User: Which surface does this binder cover on its target, an HTH gntR-type domain-containing protein from Dactylosporangium?

Target: MLSGARYQMVADLIRQQILDGTYPPGAQLPTEAQLAAAHRCGRELIRDALAALRAEDLIVTERGRRTTVVPVPARTPIMVDAGTIITARMPARPELTALGCRASTPLLVVTTPDGVSKTYPADRAEIVLRR

Starting binder: MKKIKTLTVEYKEGDVKVEFEVEIPDKPDEVTFRLIDVKSKGGKLSLSDFILKLFYKVWRKLLKQ

Structure prediction before any mutation:
């Protein structure tokens, strides 16, 4: 027997739409009024559902803007110095699974002067000159 | 058979200057940037946008063919 609040049921539906790509990363969600109409519920219930999704970092709302699906994460700085080699290339098929990246995302392979290499999806790393 | 173009590229922003040796194959599946020299009076400089813009220029030519 389901005993959860009704807003959790609406949140689950929207979460599934985010996860299956109906609302892709960076896309605008319908307005609260449109969501209320679509799910045949009050606006306060939609606000509660959206608050749950915000707490999960699945959506973001900036003041004065429509709610959007959280885009790909911000890039992590990777510090480099002279003597570093950086190779940009597209991922091979096994790398898509191993790194959890899309085929359209280039990889940055960073090799330090001591020969140690690490591979980063370019949308998750920022190459920064160390000072 | 595969030729590699090697060129020196300078990237500068503010008081920071970086020299790269860039290797670009004739049919590029990758572009290699060797960070040769850094001249800086402090601060940090992001290289990602420069690296990716050059890579995409090369990669886009390959896709058009």
């Amino acid at each position: 027997m389901l005993s959860g609040a009704r807003y959790q049921m609406v949140a689950d539906l929207i979460r599934q739409q985010i996860l299956d790509g109906t609302y892709p990363p960076g896309a605008q969600l319908p307005t609260e009024a449109q969501l209320a109409a679509a799910h045949r519920c009050g606006r306060e219930l939609i606000r509660d559902a959206l608050a749950a999704l915000r707490a999960e970092d699945l959506i973001v709302t900036e003041r004065g803007r429509r709610t959007t699906v959280v885009p790909v994460p911000a890039r992590t700085p990777i510090m480099v110095d002279a003597g570093t080699i950086i190779t940009a290339r597209m991922p091979a098929r096994p790398e898509l699974t191993a790194l959890g990246c899309r085929a359209s995302t280039p990889l940055l392979v960073v090799t330090t002067p001591d020969g140690v290499s690490k591979t980063y999806p370019a949308d998750r790393a920022e190459i920064v000159l160390r000072r | 058979m595969k030729k590699i173009k090697t060129l020196t590229v300078e990237y500068k922003e503010g008081d920071v200057k970086v020299e790269f040796e860039v290797e670009i194959p004739d049919k590029p599946d990758e572009v290699t940037f060797r960070l040769i020299d850094v001249k800086s009076k402090g601060g940090k400089l992001s290289l990602s946008d420069f690296i990716l813009k050059l890579f995409y220029k090369v990669w886009r030519k390959l896709l058009k063919q």

Expert: It covers two stretches of target strand and the surface beside them. The 65-residue minibinder pairs its third strand with target Gly83 to Ala88, hydrogen-bonds to the backbone of target Ile127 and Leu129, and lays its helix over target Met90 and Pro106. All structures and binding outcomes here are computed predictions, not measurements. Each variant is compared with the parent, the best design so far.

User: Is tyrosine in place of binder Val31 likely to make it stickier?

Expert: No, likely far less sticky. Val31 pairs backbones with target Ala88, and the variant has no reliable pose. Losing a β-branched residue, well suited to strands, may unsettle that pairing.

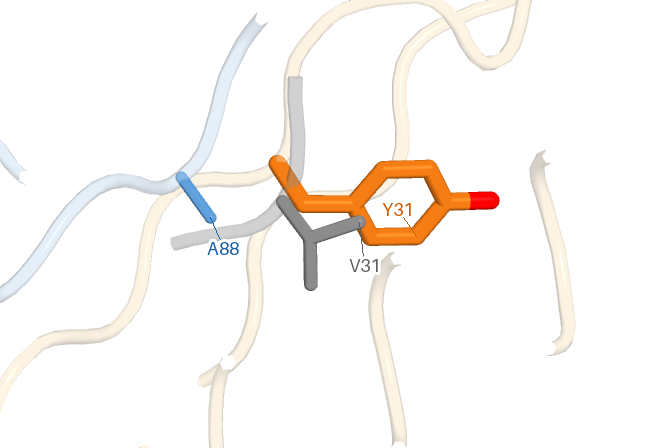
Tyrosine in place of Val31 near Ala88, with old side chains gray, new ones orange and target residues blue. Each close-up shows one of several predicted models, with close polar atoms joined by dashes; the discussion ignores those that don't recur across predictions.

User: What does valine in place of Ser46 do to affinity?

Expert: It reduces predicted affinity. Serine hydrogen-bonds to target Glu126, whereas valine only rests against it. Binder Lys44 gains a salt bridge to that glutamate, but apparently cannot make up for the missing hydroxyl.

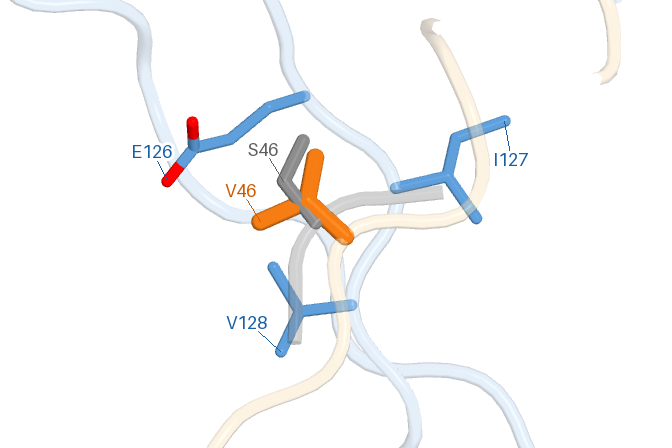
Valine in place of Ser46, with target Glu126, Ile127 and Val128.

User: Suppose I introduce lysine in place of Val38. What happens to binding?

Expert: Predicted binding stays put. Packing on target Leu129 gives way to a backbone hydrogen bond with target Arg131, perhaps an even trade.

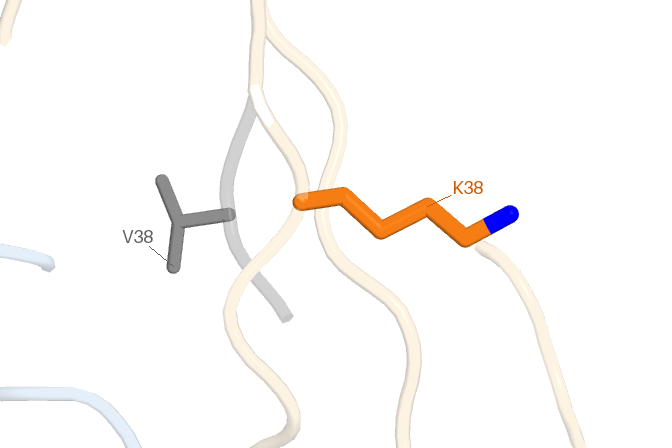
Lysine in place of Val38, with no target residue close enough to draw.

User: Would leucine in place of Ile51 make it stickier?

Expert: No, likely about the same. Both pack against target Ile86, which seems to accept either hydrophobic shape.

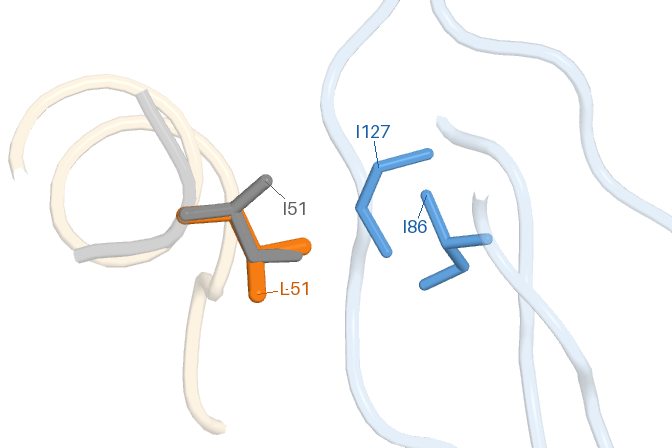
Leucine in place of Ile51, with target Ile86 and Ile127.

User: How does aspartate in place of Leu45 affect affinity?

Expert: It leaves predicted affinity alone. This loop position keeps its packing and backbone hydrogen bond with target Leu129, and that bond needs no particular side chain. Elsewhere, binder Asp49 loses its salt bridge to target Arg75 while hydrophobic packing grows.

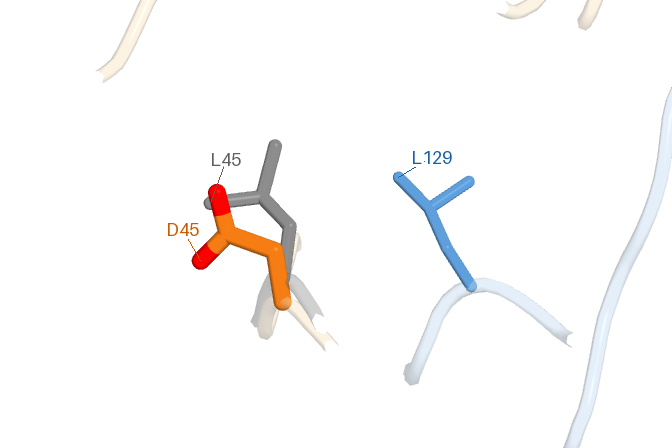
Aspartate in place of Leu45, beside target Leu129.

User: What happens with asparagine in place of Asp49?

Expert: Predicted binding increases, and this becomes the parent. The helix residue gives up the Arg75 salt bridge and settles against target Asp20, while binder Leu52 reaches target Leu19. A neutral amide probably approaches Asp20 more easily than another negative charge can.

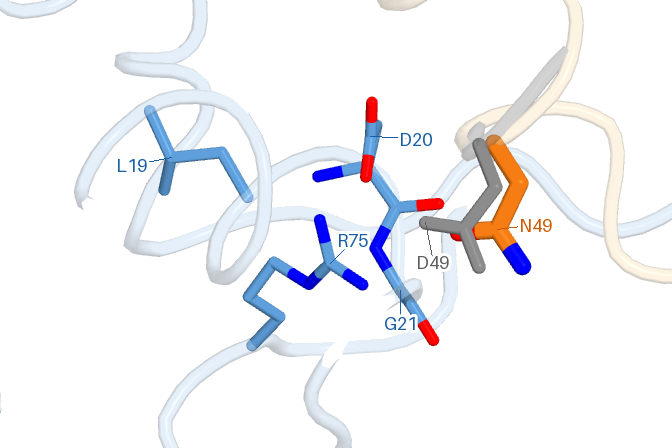
Asparagine in place of Asp49, with target Leu19, Asp20, Gly21 and Arg75.

User: Is valine in place of Lys53 likely to be stickier?

Expert: No, likely much less sticky. Lysine lies against target Asp20; valine touches target Gln16 instead. Despite new contacts elsewhere, removing a positive charge beside an acid may be costly, and valine suits helices poorly.

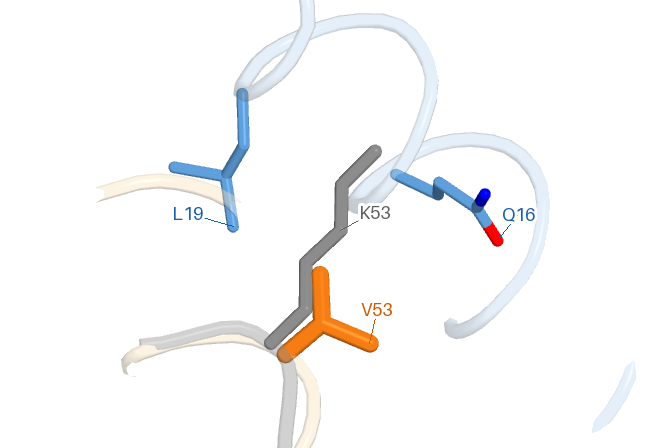
Valine in place of Lys53, with target Gln16 and Leu19.

User: What do aspartate in place of Asn49, isoleucine in place of Leu52 and tyrosine in place of Phe55 do together?

Expert: They leave predicted affinity about level. Aspartate regains target Arg75, isoleucine keeps target Ala122 but loses Leu19, Asp20 and Pro106, and tyrosine retains phenylalanine's partners, target Ala88 to Met90 and Pro106. Opposing effects could be hidden here.

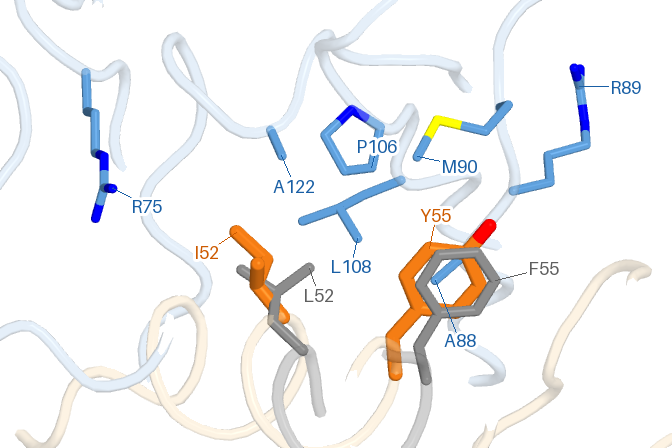
Tyrosine in place of Phe55 and isoleucine in place of Leu52, with target residues including Met90, Pro106 and Ala122.

User: Suppose I introduce valine in place of Phe33 and asparagine in place of Leu52?

Expert: Predicted binding drops sharply, with no dependable pose. In the parent, Phe33 pairs with and packs against target Ile86, and Leu52 touches target Leu19, Pro106 and Ala122. Shrinking one and making the other polar plausibly weakens hydrophobic packing, though either could be responsible.

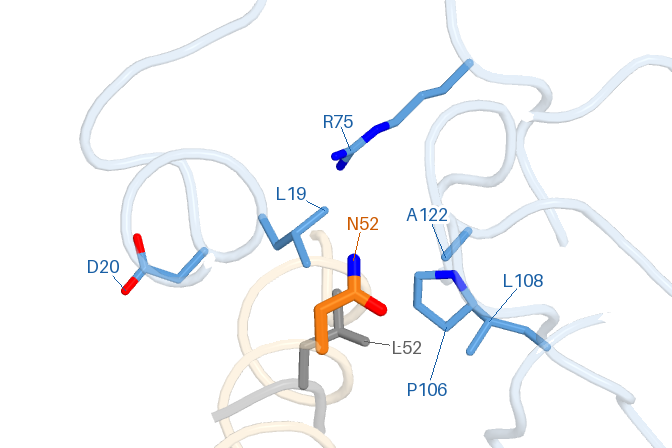
Asparagine in place of Leu52, with target residues including Leu19, Pro106 and Ala122.

User: Would lysine in place of Leu45 be stickier?

Expert: No, likely unchanged. Packing on target Leu129 goes, but the backbone bond survives. With both charges tolerated, the backbone appears to be what matters here.

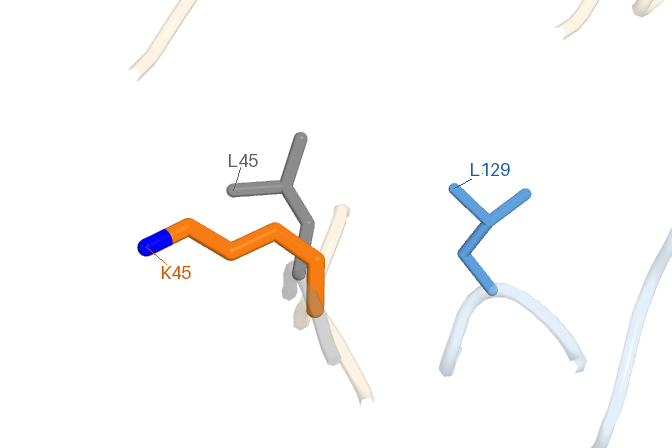
Lysine in place of Leu45, beside target Leu129.

User: What do histidine in place of Lys44, glycine in place of Leu52 and glutamine in place of Tyr56 do to affinity?

Expert: They greatly reduce predicted affinity. Histidine gains a hydrogen bond to target Glu126 as binder Ser46 loses its own. Glutamine bonds to the backbone of target Ser104 but leaves Gln16, and glycine holds no lasting contact. Losing leucine's packing and loosening the helix is a plausible cause, though not isolated.

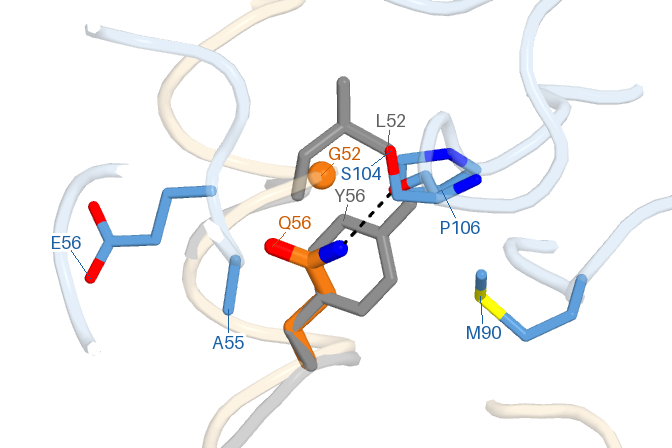
Glutamine in place of Tyr56 and glycine in place of Leu52, with target residues including Met90, Ser104 and Pro106.

User: What happens with tyrosine in place of Leu35, lysine in place of Leu45 and phenylalanine in place of Leu52?

Expert: Predicted binding falls steeply, and no trustworthy pose emerges. Lysine alone is tolerated, so suspicion falls on the rings. They may crowd the spaces leucine fills, at target Asp81 and Ala82 for position 35 and around target Pro106 for position 52.

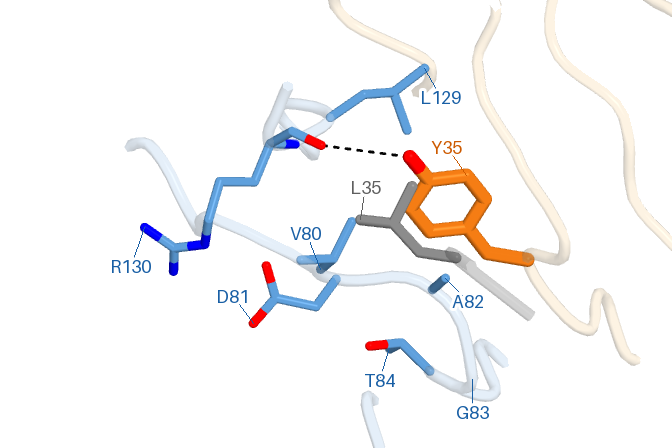
Tyrosine in place of Leu35, with target Val80 to Thr84, Leu129 and Arg130.

User: Is lysine in place of Arg60 likely to be stickier?

Expert: No, likely much the same. Arginine rests on target Leu13, while lysine only grazes target Gln16, suggesting that the Leu13 contact contributes little.

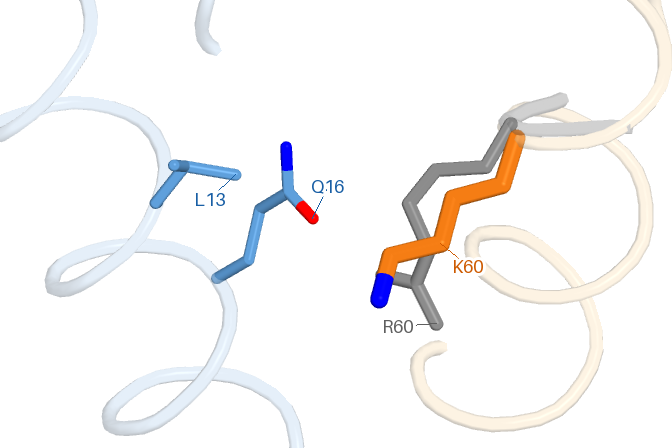
Lysine in place of Arg60, with target Leu13 and Gln16.

User: How do aspartate in place of Phe33, asparagine in place of Gly42 and histidine in place of Lys53 affect affinity?

Expert: Predicted affinity is far lower, with no convincing pose. Gly42 only brushes target Arg131, so a charge beside hydrophobic target Ile86, or losing the lysine beside target Asp20, seems a likelier cause. This variant cannot separate them.

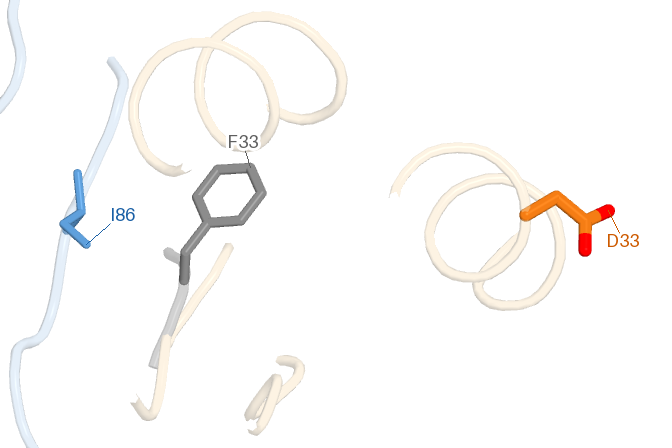
Aspartate in place of Phe33, near target Ile86.

User: Suppose I introduce serine in place of Asn49, proline in place of Phe55 and serine in place of Arg60?

Expert: Predicted binding decreases greatly, and the pose is uncertain. Proline removes the ring lying on target Met90 and Pro106 and may break the helix. The serines replace residues touching target Asp20 and Leu13, and could also contribute.

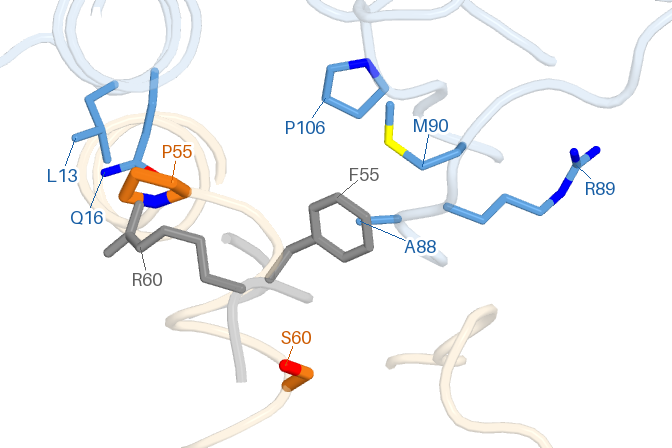
Proline in place of Phe55 and serine in place of Arg60, with target residues including Leu13, Met90 and Pro106.

User: Would isoleucine in place of Leu35 and phenylalanine in place of Tyr56 be stickier?

Expert: Yes, likely stickier, and both carry into the new parent. Isoleucine keeps the backbone bonds to target Gly83 and Thr84 and adds packing on Val80 and Ile86. Phenylalanine keeps target Gln16 and Pro106 and adds Leu19, Asp20 and Met90, although binder Leu52 loses Pro106. Either substitution could help through fuller hydrophobic packing.

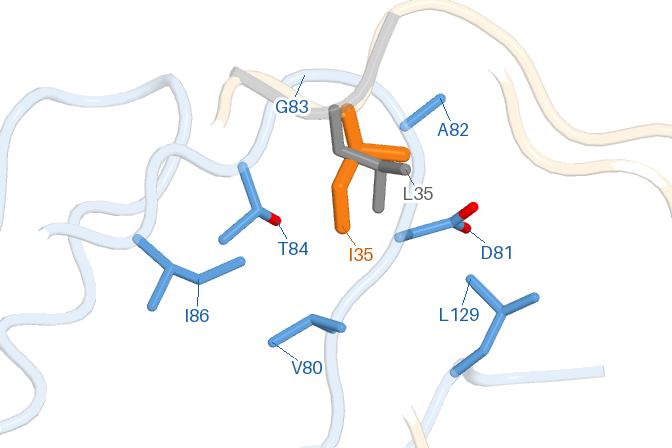
Isoleucine in place of Leu35, with target residues including Val80, Ala82 and Ile86.

User: What do histidine in place of Arg34, serine in place of Lys44 and methionine in place of Leu45 do to affinity?

Expert: They raise predicted affinity, and all are kept. Histidine packs on target Ile85 as arginine does, serine largely gives up lysine's packing on target Met79 and Val128, and methionine retains the Leu129 backbone bond. Binder Val38 gains target Ala82, but the contacts do not clearly explain the improvement.

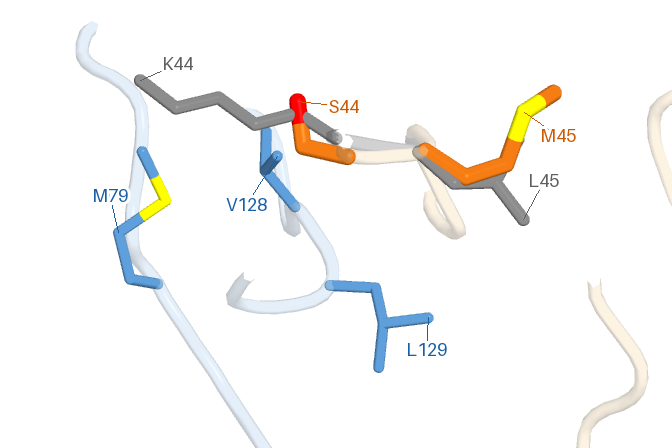
Serine in place of Lys44 and methionine in place of Leu45, with target Met79, Val128 and Leu129.

User: Which design comes out best overall?

Expert: That latest variant, which carries His34, Ile35, Ser44, Met45, Asn49 and Phe56. It has a confidently modelled interface and is predicted to bind far better than the start.

Final binder: MKKIKTLTVEYKEGDVKVEFEVEIPDKPDEVTFHIIDVKSKGGSMSLSNFILKLFFKVWRKLLKQ

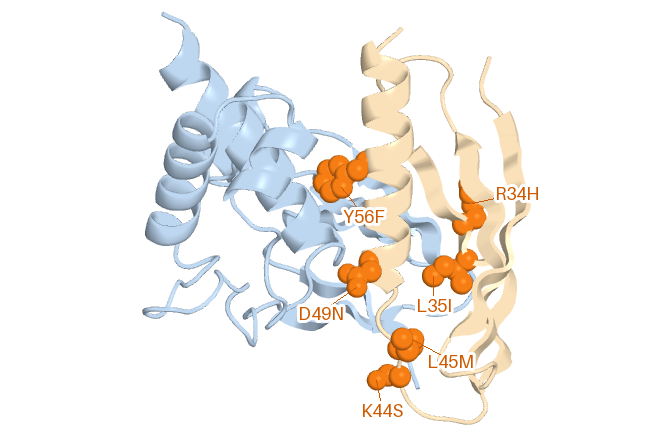
The whole final complex, with the target pale blue, the binder pale orange and side chains that differ from the start as orange spheres.

User: What does this target want from a binder?

Expert: The predictions favor backbone pairing backed by hydrophobic packing. Binder Val31, Phe33 and Ile35 pair with target Gly83 to Ala88, while positions 45 and 47 bond to target Leu129 and Ile127. On the helix, they favor an aliphatic residue at 51 against target Ile86, leucine at 52, and aromatic rings at 55 and 56 over target Met90 and Pro106. Among polar residues, they favor Ser46 for target Glu126, and neutral Asn49 and positive Lys53 beside target Asp20. Binder positions 38, 45 and 60 tolerate the single substitutions tried.

Avoid tyrosine at 31 and valine at 46 or 53. On the weaker evidence of combined substitutions, also avoid small or charged residues at 33, rings at 35 or 52, glycine or asparagine at 52, and proline at 55.